Interviewer: The target is a peptidyl-prolyl cis-trans isomerase from Geodermatophilaceae: MGEKPEVPASEEPAPDELVVEDVVVGDGAEAVEGTTAEVKYVGAFYETGEEFDSSWNQGEDYTIPVPLGQGRVIPGFEQGIEGMQVGGRRVVTIPSDLGYGPSGQGPIPGDATLVFVIDLVEVVG

The starting nanobody, numbered sequentially along its chain, is: QVQLVESGGGLVQAGGSLRLSCAASGRTSRISVVGWFRQAPGKERESVAAIFLGSGLTHYADSVKGRFTISRDNSKNTVYLQMNSLKPEDTAVYYCAAIDFFFLRDDSPDNYWGQGTQVTVSS

Co-folded model of the target and the binder:
């Protein structure tokens, strides 16, 4: 889990619902509502595989805090993390209605299907 | 946390150019997106341009495409907005914001805003 994952482009139709795939099932603390998950991620557009952002660009030790159950993040990202255990890696494919919707946000266009590869590093709280 | 300071505003004639700077300090390693916003008198604040600091991916409002360019200098923790071919309707207070793209709402307390810089375009 010490290496940045790559996200390939897909020519398959974008899914209508959240798709969660465990690459590695962790054996540590579980990320649940009311806790804060410290994660690493790569975010890319589903159809092109184009990376739009990555925590790995900030260094190996960089994580972001994701408070769970507070509605602070896009629903698909939160749902994709819920139930992960520390040490795990998931590929989470987020349809736009669980992402940024028809309007998008900033550089993310409307109706975007997003793919995140998420590593759970720590659970706090 | 993160502090943002805008500079470069001022008075300019229509057709002129200005370059705004947004300098970030504090815990800047957590900033993933910087956006420029503007608010004209009596109007709602609107998005102007945004950039992902890691990838360099950009987005522009239709009203400024081809005239404004957002760019970054990560070594200085600074984002720029080059504004060319300015029009009187570009007159506004311009704000930069550090946007955590994971949050659903722009009014989240985890987003950080500068105090704004006035741009006035005279005819």
């Amino acid at each position: 889990m010490g290496e940045k994952p790559e996200v390939p482009a897909s020519e398959e139709p974008a899914p209508d619902e959240l798709v969660v795939e465990d690459v590695v099932v962790g054996d540590g603390a579980e990320a649940v509502e009311g806790t804060t998950a410290e994660v690493k991620y790569v975010g890319a557009f589903y159809e092109t595989g184009e990376e739009f952002d990555s925590s790995w660009n900030q260094g190996e030790d960089y994580t972001i805090p994701v408070p769970l159950g507070q509605g602070r993040v896009i629903p698909g990202f939160e749902q994709g993390i819920e139930g992960m255990q520390v040490g795990g890696r998931r590929v989470v494919t987020i349809p736009s209605d669980l992402g940024y919707g028809p309007s998008g946000q900033g550089p993310i266009p409307g109706d975007a299907t997003l793919v995140f590869v998420i590593d759970l590093v720590e659970v706090v709280g | 946390q993160v502090q943002l300071v805008e500079s470069g505003g001022g008075l300019v004639q229509a057709g002129g150019s200005l370059r705004l700077s947004c300098a970030a300090s504090g815990r800047t390693s957590r900033i993933s997106v910087v956006g420029w916003f503007r608010q004209a008198p009596g109007k709602e604040r609107e998005s102007v341009a945004a950039i992902f600091l890691g990838s360099g991916l950009t987005h522009y409002a239709d009203s400024v495409k081809g005239r404004f360019t957002i760019s970054r200098d990560n070594s200085k923790n600074t984002v720029y907005l080059q504004m060319n071919s300015l029009k009187p309707e570009d007159t506004a207070v311009y704000y930069c914001a550090a946007i955590d793209f994971f949050f659903l709402r722009d009014d989240s307390p985890d987003n950080y805003w500068g105090q704004g810089t006035q741009v006035t375009v005279s005819s």

Designer: Every structure and outcome here is a computed prediction, plausible but never measured.

Interviewer: True or false: Phe102Trp, in the binder's CDR3, would cost it some binding.

Designer: False; binding is predicted to hold, and the starting design remains the current lead. Phe102 nestles among the target's Tyr41, Ile64, Phe77 and Phe116. Tryptophan keeps only Ile64 and adds Val73, while binder His59 loses target Gly106. The larger ring seems to trade one hydrophobic fit for another.

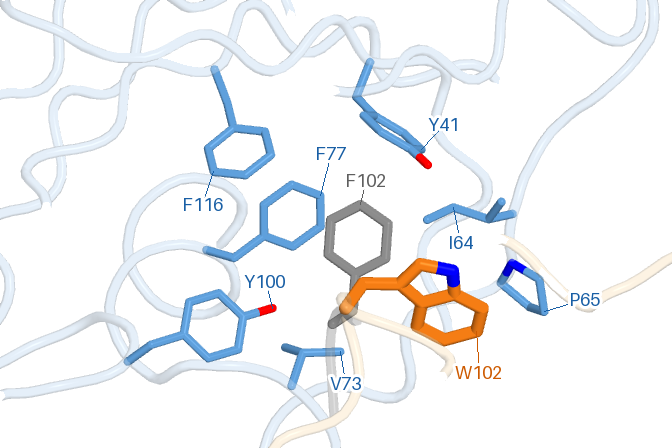
Phe102Trp near target Tyr41, Ile64, Val73, Phe77 and Phe116, with the old side chain gray, the new orange and target residues blue. Dashes in these pictures mark polar contacts in a single prediction; some don't hold up in repeat predictions, and the text doesn't count them.

Interviewer: In what direction, if any, would Phe52Leu in CDR2 with Phe101Thr in CDR3 move binding?

Designer: Downward, by prediction. The binder's Phe52 rests against the target's Phe52, Asp53, Pro107 and Ile108, and its Phe101 against target Tyr100. This design cannot be placed reliably. Losing aromatic surface may hurt, but neither substitution can be blamed alone.

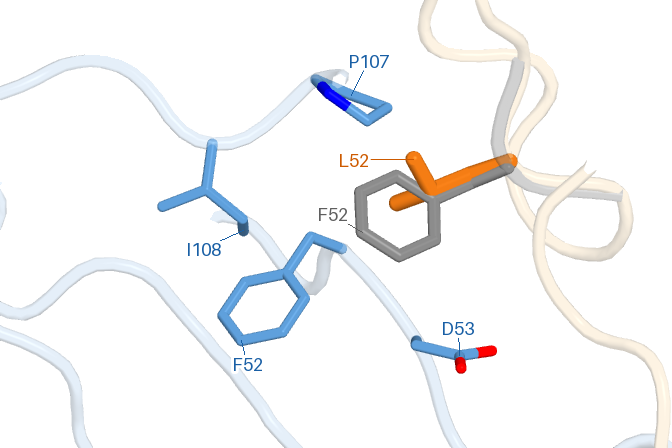
Phe52Leu, laid onto the lead's pose, with target Phe52, Asp53, Pro107 and Ile108.

Interviewer: Does Arg30Asn, in CDR1, reduce the binder's affinity?

Designer: No, predicted affinity stays about the same. Arginine only grazes target Tyr62, whereas asparagine hydrogen-bonds to it, perhaps merely replacing a bond to water.

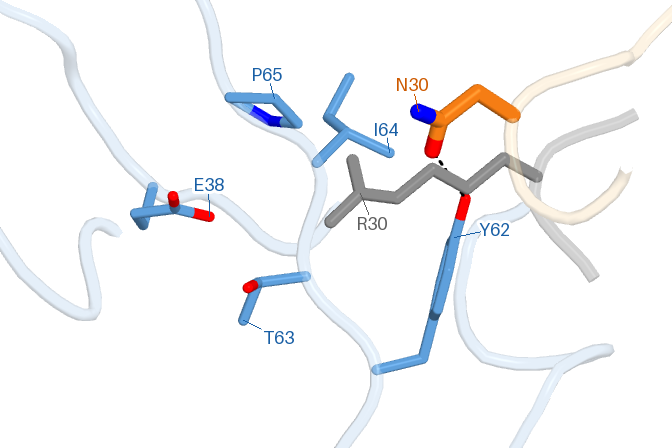
Arg30Asn beside target Tyr62 and Thr63.

Interviewer: What about Phe103Tyr in CDR3? Worth it?

Designer: Not for binding; no change is expected. Phenylalanine brushes the target's Arg72, Val73 and Tyr100. Tyrosine settles against the first two and hydrogen-bonds to the target's Pro65 backbone, but binder Ala50 loses target Gly106, possibly offsetting that.

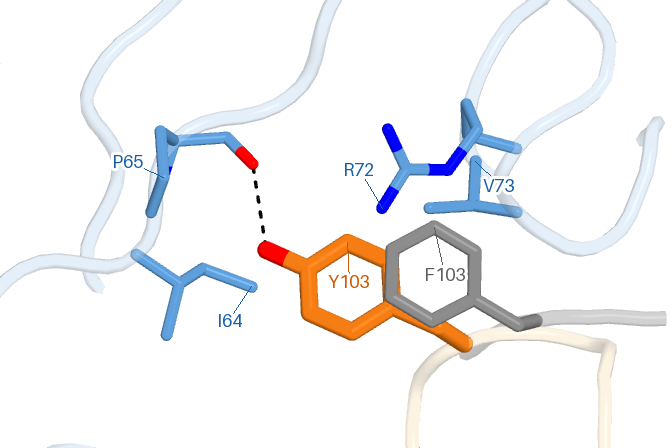
Phe103Tyr with target Pro65, Arg72 and Val73.

Interviewer: True or false: Phe103Glu would cost some binding.

Designer: False; modelled binding is retained. Glutamate replaces the ring's faint contacts with a salt bridge to target Arg72. Stripping water from the charges may cancel the benefit of pairing them.

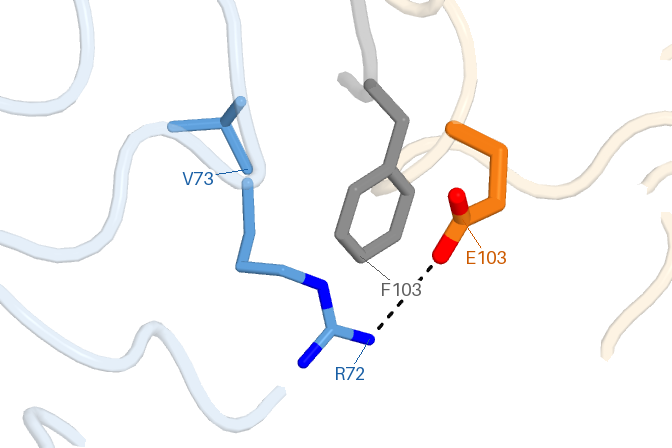
Phe103Glu beside target Arg72 and Val73.

Interviewer: Which way, if any, would Arg30Phe with Phe101Trp move binding?

Designer: It is predicted to stay put. Binder position 30 still only skims target Tyr62, and tryptophan leans on target Tyr100 as phenylalanine does, so the added bulk appears tolerated.

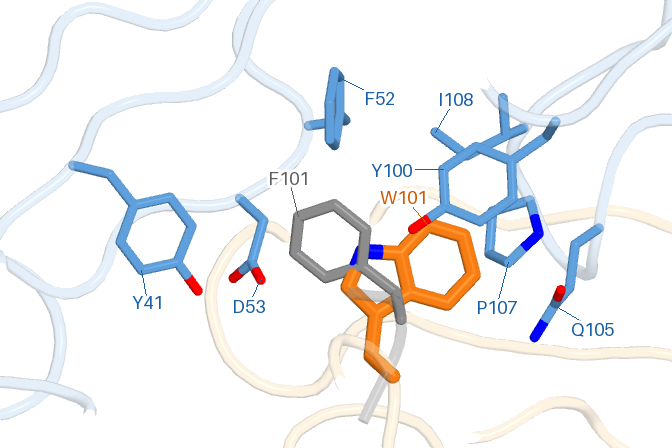
Phe101Trp near target Tyr100, Gln105 and Ile108.

Interviewer: Does Ser55Leu in CDR2, together with Phe101Leu, reduce affinity?

Designer: Yes, computed affinity falls, and no dependable pose emerges. In the lead, Ser55 touches target Phe52 and hydrogen-bonds to its backbone, a bond that leucine's side chain cannot make. The ring against target Tyr100 also goes, so either substitution could be responsible.

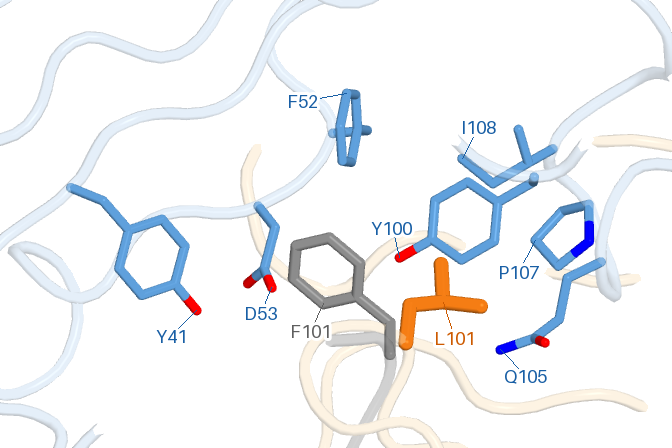
Phe101Leu near target Phe52, Tyr100 and Ile108.

Interviewer: Is Ser29Ile in CDR1 worth making?

Designer: Not for binding, which is expected to hold level. Serine scarcely reaches target Gln58, while isoleucine lies against target Tyr62. That contact suits a hydrophobic side chain but brings no evident advantage.

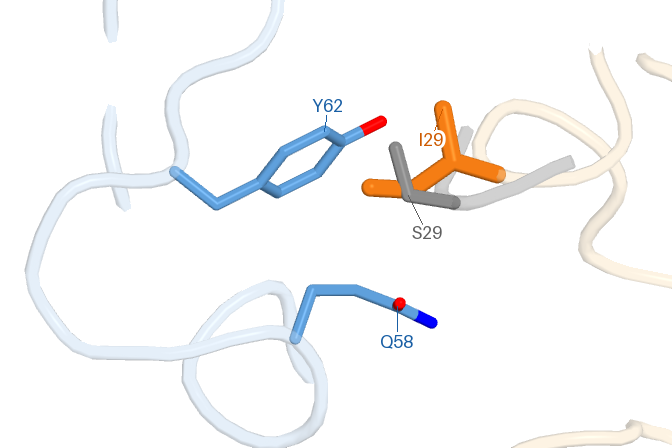
Ser29Ile with target Gln58 and Tyr62.

Interviewer: True or false: Ile51His in CDR2 plus Phe101Glu would cost some binding.

Designer: True, a loss is predicted, and the pose is uncertain. In the lead, Ile51 barely meets target Pro107, and Phe101 sits on target Tyr100. A charge may suit that aromatic neighbour poorly, or histidine may disturb the binder's own packing.

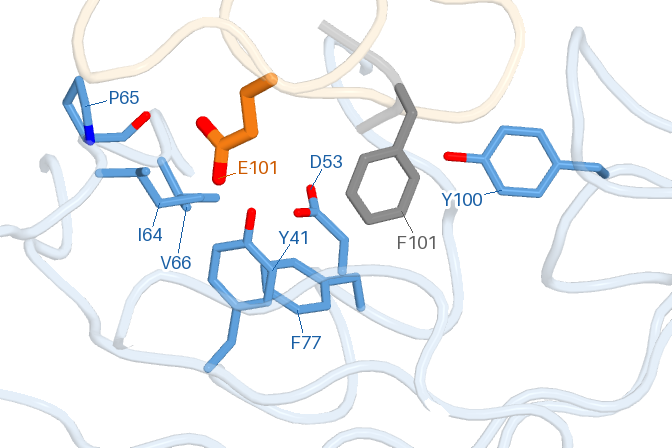
Phe101Glu, laid onto the lead's pose, with target Tyr41, Asp53 and Tyr100.

Interviewer: Where would Ala50Gly in CDR2 with Ser108His in CDR3 take binding?

Designer: Neither up nor down, by prediction. Alanine contacts the target's Gly106 and Pro107; glycine only grazes Pro107. Binder Ser108 has no steady partner, whereas histidine touches and hydrogen-bonds to target Arg72. These changes may cancel, or both may matter little.

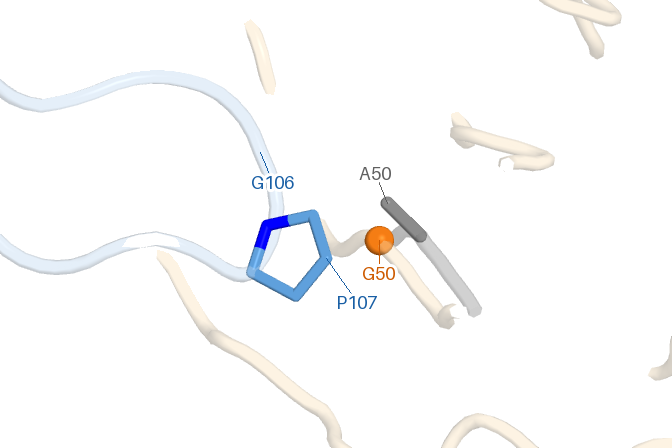
Ala50Gly beside target Gly106 and Pro107.

Interviewer: Does Phe52Val, with Pro109Lys in CDR3, reduce the binder's affinity?

Designer: Yes, predicted affinity drops, with no trustworthy pose. Valine is probably too small to span the target's Phe52, Asp53, Pro107 and Ile108 as the ring does. Binder Pro109 makes no lasting contact, though replacing it could alter the loop's shape. The starting design is still the current lead.

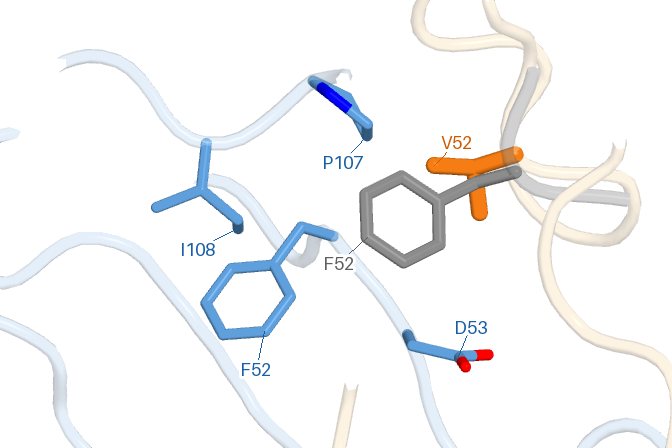
Phe52Val with target Phe52, Asp53, Pro107 and Ile108.

Interviewer: Consider Leu57Ile in CDR2. Worth it?

Designer: Probably, yes. A gain in binding is predicted, and this becomes the current lead. Leucine rests on target Phe45, while isoleucine meets the target's Glu50 and Phe52. Branching closer to the backbone may fit this surface better.

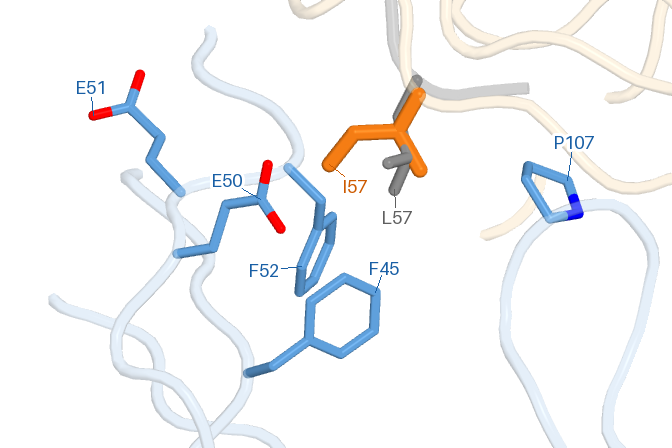
Leu57Ile with target Phe45, Glu50 and Phe52.

Interviewer: True or false: Ile57Ser with Phe101Tyr would cost that lead some binding.

Designer: True, the predicted loss is large, and the design has no reliable placement. Serine lacks the hydrophobic bulk that Ile57 sets against target Glu50 and Phe52. In this lead, Phe101 touches the target's Tyr100 and Ile108 and hydrogen-bonds through its backbone to Tyr100. An added hydroxyl might fit badly there, but the two effects cannot be separated.

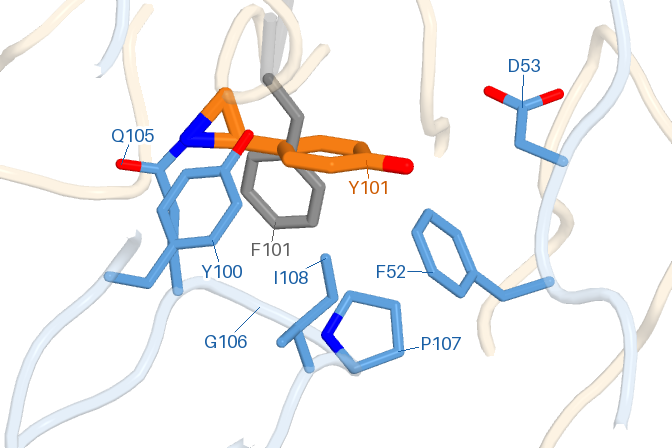
Phe101Tyr near target Tyr100, Pro107 and Ile108.

Interviewer: In what direction, if any, would Ser55Thr and His59Asn, both in CDR2, move binding?

Designer: Sharply upward, by prediction, so both join Ile57 in the current lead. Threonine keeps serine's contact with target Phe52 and the hydrogen bond to its backbone, and also reaches target Glu51. Asparagine keeps histidine's contact with target Pro107 and adds target Pro109.

Elsewhere, the binder's Ser29 backbone bonds to target Gln58, its Phe101 leaves target Tyr100 and Ile108 for Ile64, and its Phe102 takes up Tyr100. A snugger CDR2 may reseat the other loops, though neither substitution earns the credit alone.

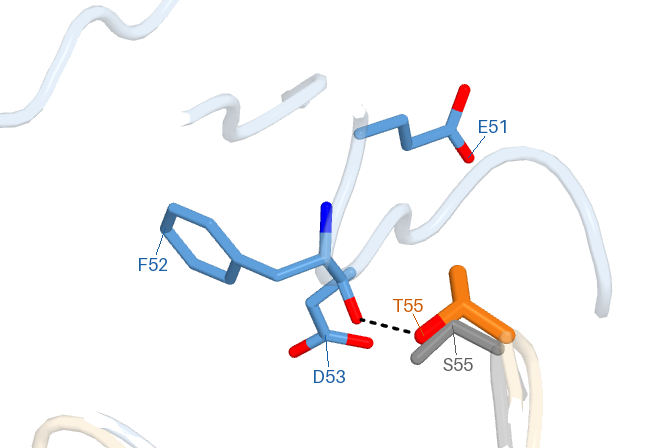
Ser55Thr beside target Glu51, Phe52 and Asp53.

Interviewer: Does Thr55Val reduce affinity?

Designer: Yes, predicted affinity falls steeply, so threonine stays. Valine has nearly the same shape, with a methyl in place of the hydroxyl. It still touches target Phe52 but loses the backbone hydrogen bond and the Glu51 contact. Binder Phe102 also comes away from the target's Tyr100, Gln105 and Pro107, suggesting that the hydroxyl helps position the wider interface.

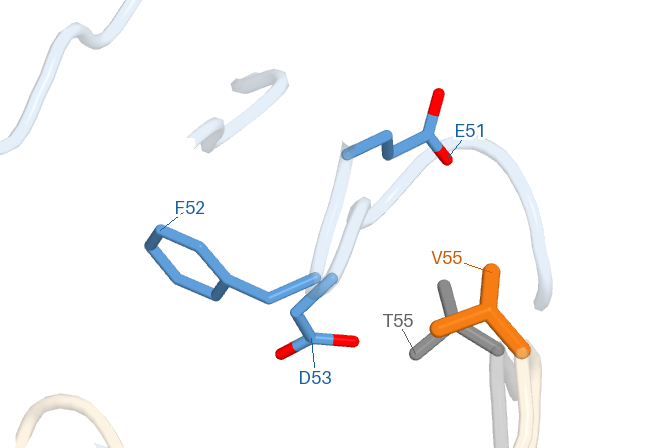
Thr55Val beside target Glu51, Phe52 and Asp53.

Interviewer: How about Ser32Tyr in CDR1 with Phe52Tyr? Worth it?

Designer: Probably not; binding is predicted to fall a long way. Binder Ser32 hardly touches target Asp53, while tyrosine hydrogen-bonds to target Tyr62. Binder Tyr52 keeps phenylalanine's partners, yet the pose shifts. The binder's Ser29 loses target Gln58, its Phe101 trades target Ile64 for a backbone bond to Tyr100, and its Phe102 moves from Tyr100 to target Tyr41 and Ile64. Either larger side chain might force that rearrangement.

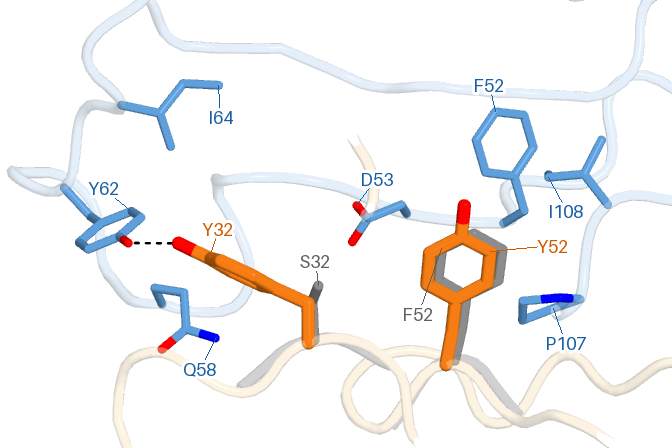
Phe52Tyr and Ser32Tyr with target Phe52, Asp53, Tyr62 and Pro107.

Interviewer: Which design comes out best overall?

Designer: The one carrying Ser55Thr, Leu57Ile and His59Asn. It is predicted to bind far better than the start, with moderate confidence in its interface: QVQLVESGGGLVQAGGSLRLSCAASGRTSRISVVGWFRQAPGKERESVAAIFLGTGITNYADSVKGRFTISRDNSKNTVYLQMNSLKPEDTAVYYCAAIDFFFLRDDSPDNYWGQGTQVTVSS

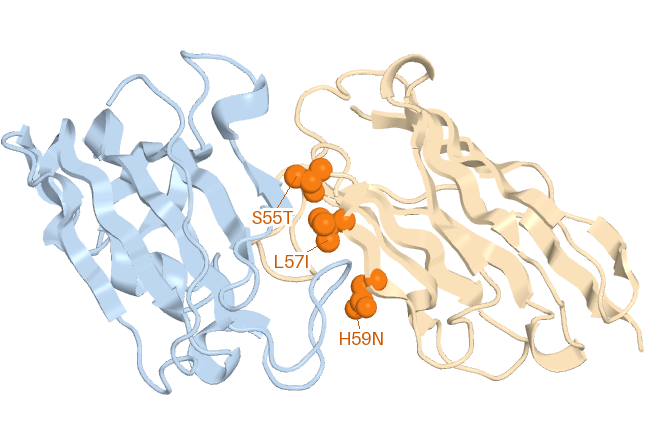
The final complex, with the target pale blue, the binder pale orange and the side chains that differ from the start as orange spheres.

Interviewer: What does this target want from a binder?

Designer: The predictions favor a CDR2 that spans the target's strand around Phe52 and its loop around Pro107. The clearest preference is a small hydroxyl-bearing side chain at binder position 55, bonding to the target's Phe52 backbone. Threonine there does best alongside Asn59, which meets target Pro107 and Pro109. Isoleucine is favored at 57, covering target Phe45, Glu50 and Phe52 in the final design. The binder's Phe52 bridges strand and loop, with its Val33 and Ala50 also against target Pro107.

CDR3 supplies hydrophobic side chains: Phe101 on target Ile64, Phe102 on target Tyr100, Gln105, Pro107 and Ile108, Phe103 on target Tyr41, and Leu104 on target Arg72 and Val73. Its Arg105 and Asp106 add hydrogen bonds to target Arg72 and Gln105, respectively. New contacts from binder positions 29, 30, 103 and 108 bring no predicted gain in the designs tried.

Above all, the predictions favor keeping the hydroxyl at 55. They also discourage replacing the binder's Phe52, shrinking Ile57 to serine, or changing Phe101 to anything tried except tryptophan, though those cautions rest on paired substitutions.